Scientist: The surface this nanobody covers is a patch of helices and adjoining loops on an HTH luxR-type domain-containing protein from Ralstonia.

The target sequence is: MAWPHHPMLTTRQQDILRETAYGKSNAEIAQALNISVETVKTHVRQILMRLEARNRTQLAAMYQQALHHQGRWQ

The starting nanobody is: EVQLVESGGGLVQPGGSLTLSCAASGFTFSNYVLAWYRQAPGKKRELVAFIERTGTPHYMDSVKGRFTISRDNAKNSVYLQMNSLRAEDTAVYYCAATSFRRLSDSWGQGTLVTVSS

Predicted complex (target, then binder):
């Protein structure tokens, strides 16, 4: 299964989006990717802005929808 | 200390109904997006439905039309009415409360829903 990749996100931001979509906290993401929590927060803020999402839960919804539509974003 | 306690799970036949409840202590729900996630054995946890601070509900396609999420800020509670249950709805259901940029730091033990004939 190919993971959805959004054209407006960097590869790192795509990784962070995927972990966010599965419900991981910023601390869990920071530990998994070996980066600071502040770096994760900055990326999440940028992801929210670039995808025009109101909150992290909407990001999870968008990612799960893209996954079910063979990686096509809405 | 923030605590979320899910309840209402059980064994039900396909086509049946259940109502899940989640009560919170240690914080006020009114400032949070409330969500239900579920995790089936051997699968990753997935979002089911969420409800915004304003009360606007949202549903994933797999449950749309069958599940209804609601919130009662006065009781510090969120609910999930599940109708027309199917075997694929079998999972442990977790509630979560998230601020703008993060999920809740605490997850409850969940409540098991088993849909089996």

Numbering runs sequentially along each chain, without an antibody scheme. How should I read the comparisons?

Colleague: Every structure and outcome here is a computed prediction, and none comes from an experiment. Each mutant is compared with the running best, initially the starting design.

Scientist: What does E52W do, in CDR2?

Colleague: It gives a large predicted loss. The binder's E52 forms a salt bridge with target R54. Tryptophan removes the negative charge and adds a bulky ring, and the mutant cannot be placed reliably on the target.

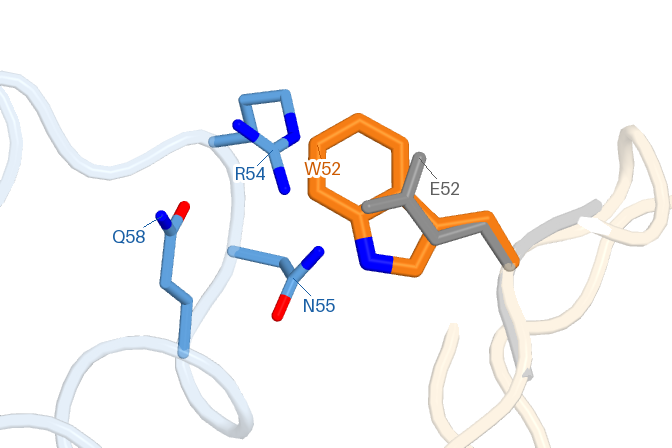
E52W is overlaid on the earlier pose near target R54, N55 and Q58, with the old side chain gray, the new one orange and target residues blue. Here and below, any dashes link polar atoms that lie close in one sampled model; a bond that most other predictions lack is treated as absent in the text.

Scientist: And V33Q, in CDR1?

Colleague: The modelled interface deteriorates sharply. Valine rests against target N55, whereas glutamine leaves the docking uncertain. A longer, polar side chain may fit poorly in a space that suits compact valine.

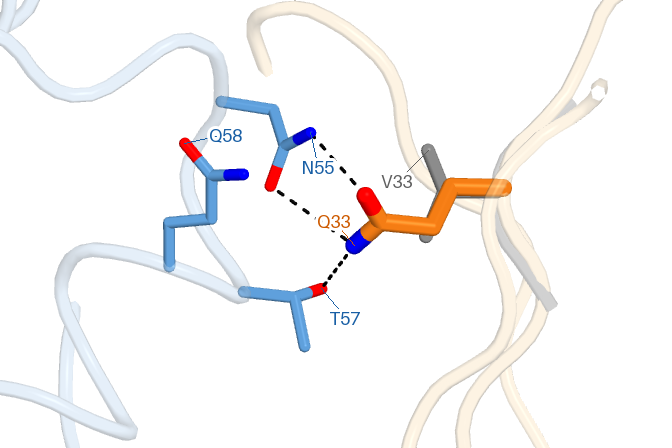
V33Q is shown with target N55, T57 and Q58.

Scientist: How does H58D fare in CDR2?

Colleague: The predicted effect is negative. Histidine only grazes target R54. Aspartate might be expected to attract that arginine, but no dependable pose emerges, and the contacts do not explain why.

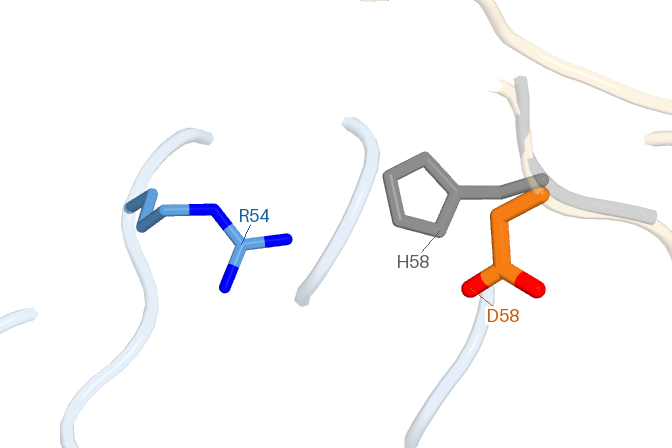
H58D is superimposed on the earlier pose beside target R54.

Scientist: What about E52Q?

Colleague: It is predicted to diminish binding greatly, and the nanobody's placement becomes unclear. Glutamine is about the size of glutamate but cannot form the salt bridge to target R54, which suggests that the charge itself matters.

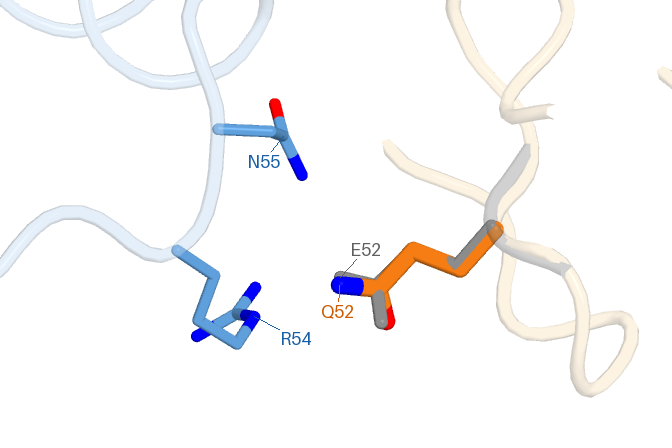
E52Q is laid onto the earlier pose with target R54 and N55.

Scientist: What happens with F50M, also in CDR2?

Colleague: There is a large predicted loss. The phenylalanine ring lies against target T57 and Q58, while the mutant has no trustworthy pose. Methionine is hydrophobic too, but its flexible chain probably cannot replace a flat, rigid face against this helix.

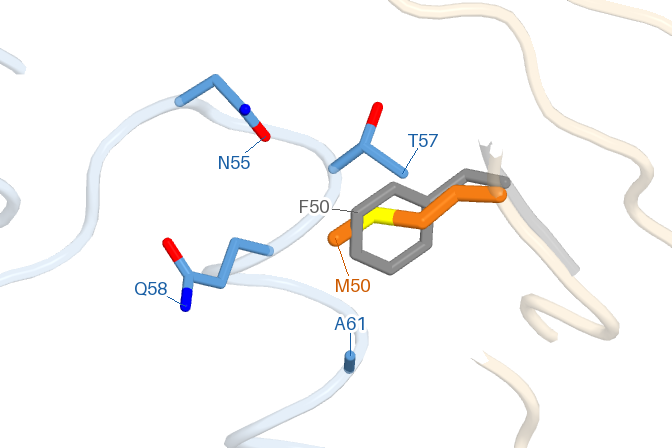
F50M appears with target N55, T57, Q58 and A61.

Scientist: And R101Y, in CDR3?

Colleague: The predicted effect is neutral, so R101 stays. Arginine sits near the like charge of target R45, and its backbone hydrogen-bonds to target R56. Tyrosine keeps no persistent contact, so relief from repulsion may offset the lost bond.

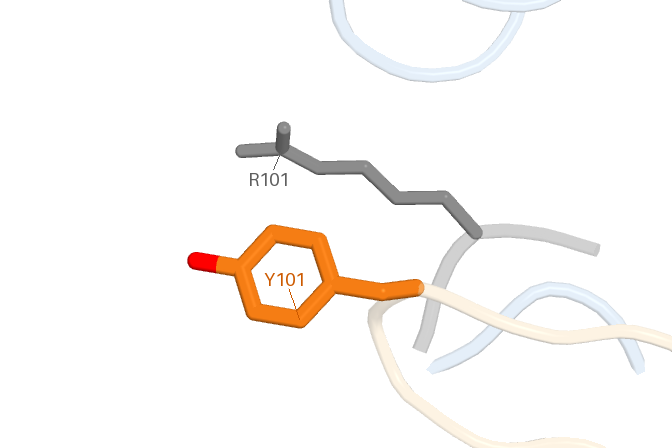
R101Y is shown with the old binder laid onto the new pose and no target residue near enough to draw.

Scientist: What does E52L do?

Colleague: The modelled interface deteriorates severely, with no reliable docking. Leucine offers target R54 no charge to pair with. Like tryptophan and glutamine, it removes the salt bridge, the likeliest common cause.

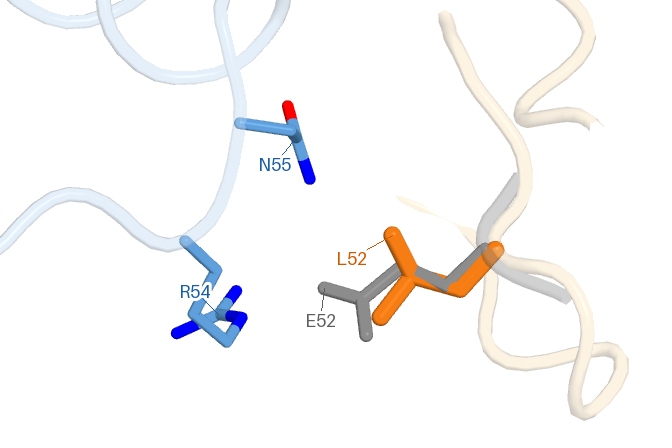
E52L is overlaid on the earlier pose beside target R54 and N55.

Scientist: How about V33L?

Colleague: That is a predicted loss, though smaller than with glutamine. Valine's packing against target N55 gives way to an uncertain pose. Leucine remains hydrophobic, so its extra length or different branching may be the difficulty.

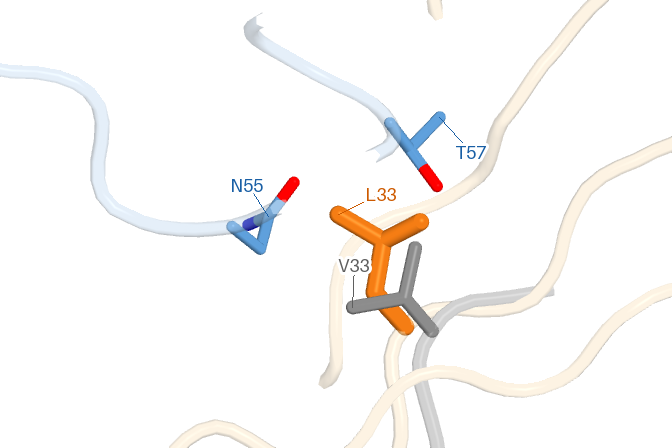
V33L is drawn with target N55 and T57.

Scientist: And F50T?

Colleague: The predicted effect is strongly negative, and the complex has no settled arrangement. Small, polar threonine presumably cannot cover target T57 and Q58 as the ring does.

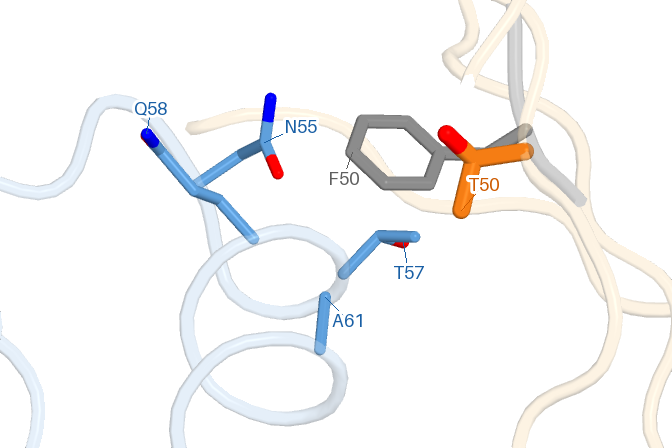
F50T is shown among target N55, T57, Q58 and A61.

Scientist: What comes of F100Y, in CDR3?

Colleague: Predicted binding is about the same, and the mutation is not kept. Phenylalanine packs against target L48 and R54, while tyrosine, with its added hydroxyl, only brushes R54. The pose shifts: binder T98 trades its hydrogen bond to target T57 for packing against R56, and the backbone of binder L103 gains hydrogen bonds to target N26 and R56. These changes may roughly cancel.

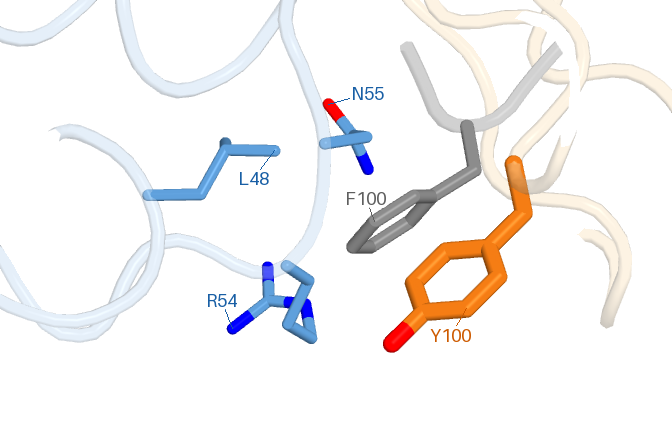
F100Y appears beside target L48, R54 and N55.

Scientist: And L103E, in the same loop?

Colleague: The modelled interface is about as good as before, so leucine stays. The side chain exchanges packing against target G23 for packing against N26, without forming a salt bridge. Binder T98 loses its hydrogen bond to target T57, and binder F100 leaves target L48. This loop seems to tolerate some rearrangement.

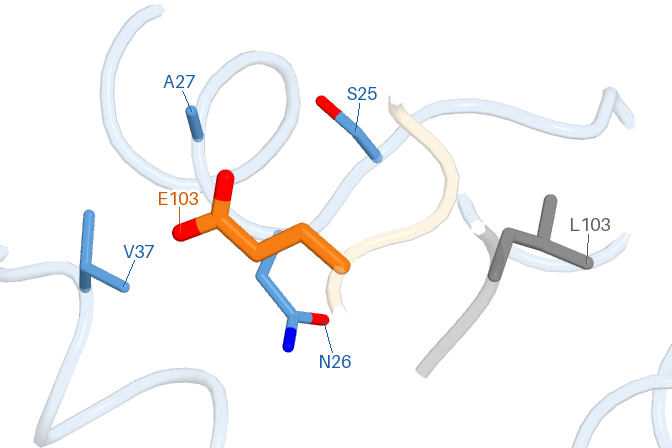
L103E is shown with target S25, N26, A27 and V37, with the old binder laid onto the new pose.

Scientist: What does F50G do?

Colleague: It is predicted to diminish binding sharply. Glycine removes the side chain that meets target T57 and Q58, probably leaving a gap, and no convincing pose remains.

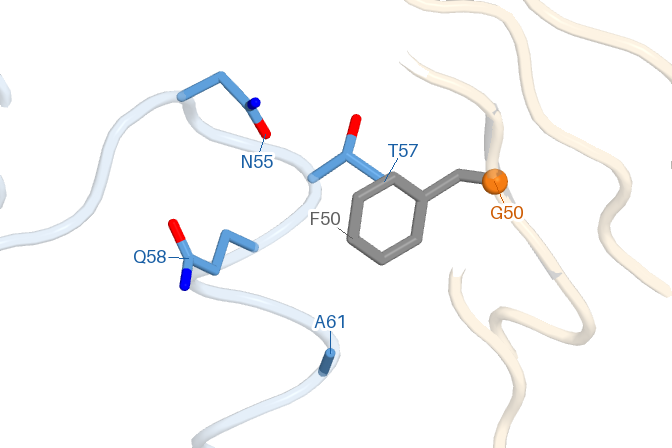
F50G is superimposed on the earlier pose with target N55, T57, Q58 and A61.

Scientist: And F50V?

Colleague: It brings a large predicted loss, again with uncertain docking. Valine is hydrophobic but short. Together with methionine, threonine and glycine, it suggests that target T57 and Q58 need the breadth of the ring.

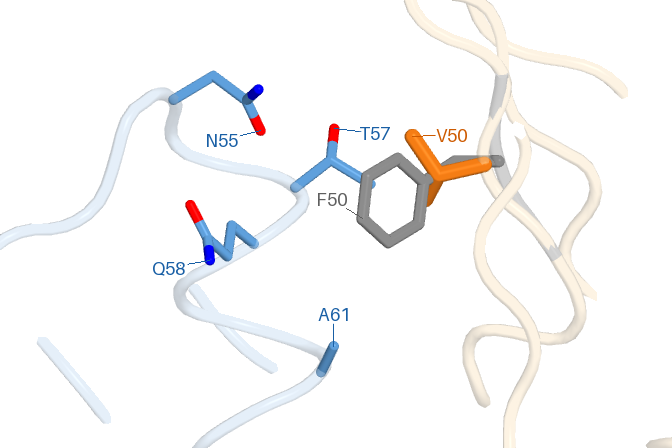
F50V is laid onto the earlier pose near target N55, T57, Q58 and A61.

Scientist: How does A35K fare, in CDR1?

Colleague: The modelled interface deteriorates greatly. Alanine makes only glancing contact with target T57, and the lysine mutant cannot be positioned with confidence. There may be no room for a long, charged side chain, even where the existing contact is light.

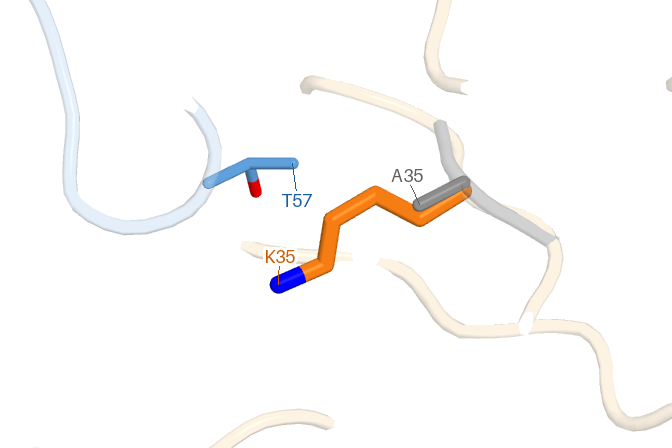
A35K is overlaid on the earlier pose next to target T57.

Scientist: What about T98D, in CDR3?

Colleague: It gives a predicted gain and becomes the running best. Threonine hydrogen-bonds to target T57. Aspartate keeps that interaction, adds a hydrogen bond to the T57 backbone and packs against target R56. These residues begin a helix, where exposed backbone NH groups often welcome a carboxylate, a plausible reason for the gain.

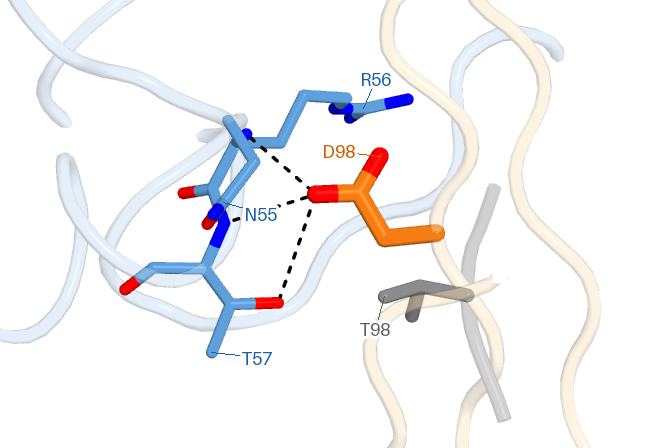
T98D is drawn with target N55, R56 and T57.

Scientist: From there, what does D98Q do?

Colleague: The predicted effect is negative, so D98 is carried forward. Glutamine still hydrogen-bonds to target T57 but loses the bond to its backbone and the packing against R56. Binder F50 gains contact with target Q58, apparently too little to compensate. A short, charged group seems to suit this helix end better.

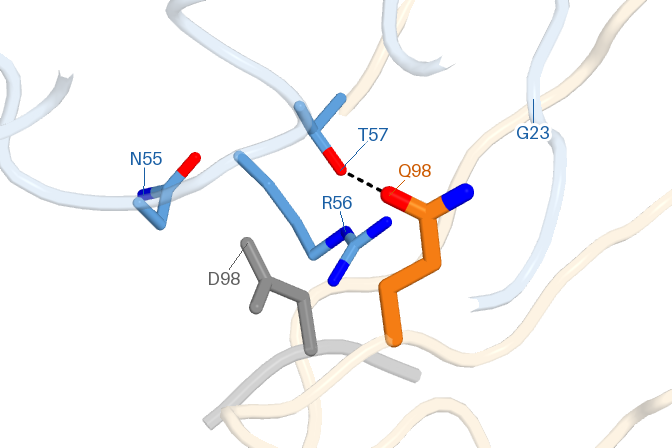
D98Q appears with target G23, N55, R56 and T57.

Scientist: And V33S?

Colleague: It is predicted to diminish binding, and valine stays. In the running best, valine packs against target N55 and T57. Serine replaces that with a hydrogen bond to N55, while binder R102 comes near the like charge of target R56. Considering glutamine and leucine too, I infer that this position prefers compact, nonpolar packing.

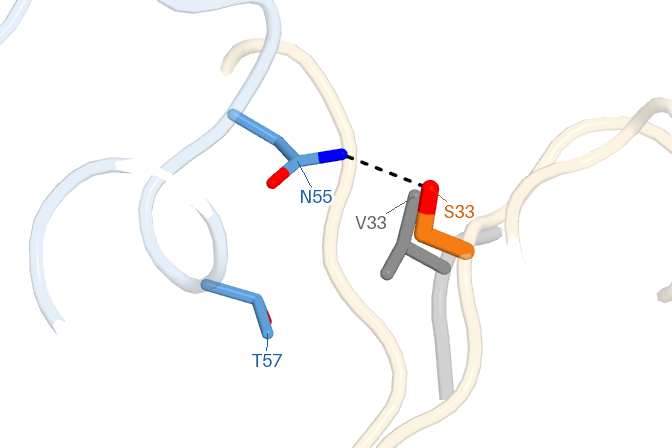
V33S is shown beside target N55 and T57.

Scientist: What happens with R102T, in CDR3?

Colleague: The modelled interface improves greatly, and this mutant, which retains D98, becomes the running best. Arginine has no lasting target contact, and threonine only skims target K41. Other contacts appear elsewhere: binder F50 packs against target Q58, and binder D105 packs against target N26 and hydrogen-bonds to its backbone. Removing a positive charge near a basic surface may let the loop settle more favorably.

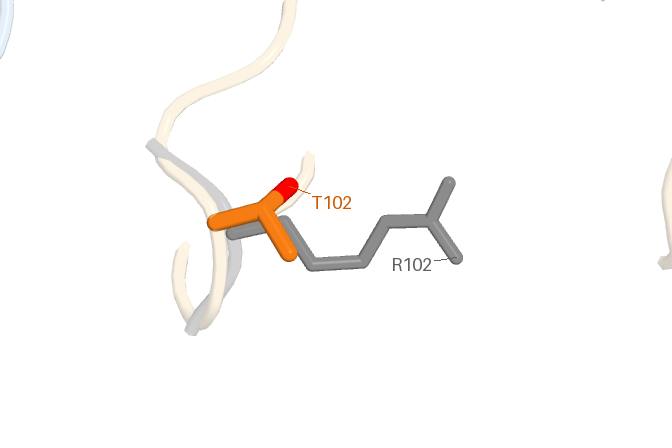
R102T is shown with no target residue close enough to draw.

Scientist: And F100V?

Colleague: It is predicted to boost binding and is kept. In the running best, phenylalanine only lightly touches target R54 and N55, and valine does the same. Binder D98 loses hydrogen bonds to the backbone of target R56 and T57, and binder D105 loses its packing against R56, so the contacts do not explain the gain. The ring appears dispensable in this background.

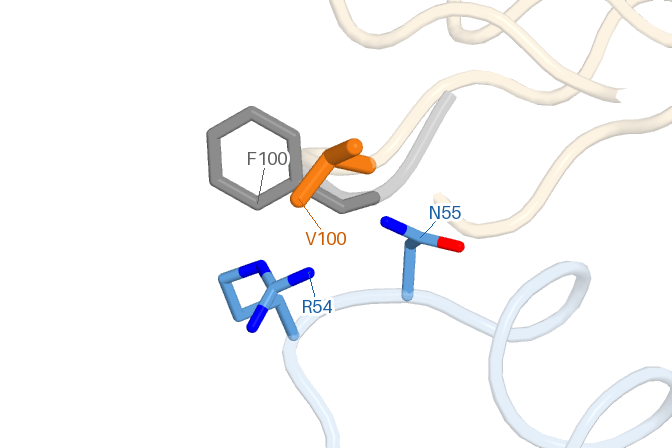
F100V is drawn beside target R54 and N55.

Scientist: Which design is best overall?

Colleague: The one carrying T98D+F100V+R102T, a large predicted gain over the start, with a confidently modelled interface.

Its sequence is: EVQLVESGGGLVQPGGSLTLSCAASGFTFSNYVLAWYRQAPGKKRELVAFIERTGTPHYMDSVKGRFTISRDNAKNSVYLQMNSLRAEDTAVYYCAADSVRTLSDSWGQGTLVTVSS

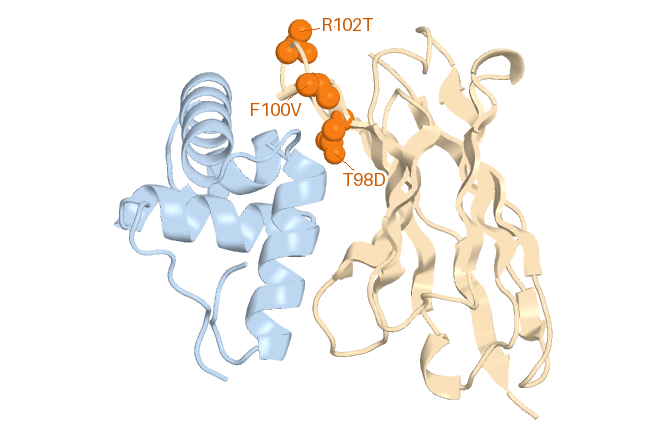
The whole final complex shows the target in pale blue, the binder in pale orange and the side chains that differ from the start as orange spheres.

Scientist: So what does this target want from a binder?

Colleague: The predictions favor a negative charge at binder position 52 to pair with target R54, a phenylalanine ring at 50 against target T57 and Q58, and compact valine at 33 against target N55. In CDR3 they favor aspartate at 98, by the helix beginning at target R56, along with valine at 100 and threonine over arginine at 102.

The final model also uses binder L103 against target K41, V44 and R45, with hydrogen bonds from binder S104 to target K41 and binder D105 to target N26. In the framework, L47 and M60 cover the target helix around A61, while binder Y37, K44, R45 and W107 meet the region around target Y22, G23 and S25. No mutant tests those framework preferences.

The predictions argue against neutralizing binder E52, removing the F50 ring, making position 33 longer or polar, and putting lysine at 35 or aspartate at 58. On this arginine-rich surface, they favor negative charge where it has a well-placed partner.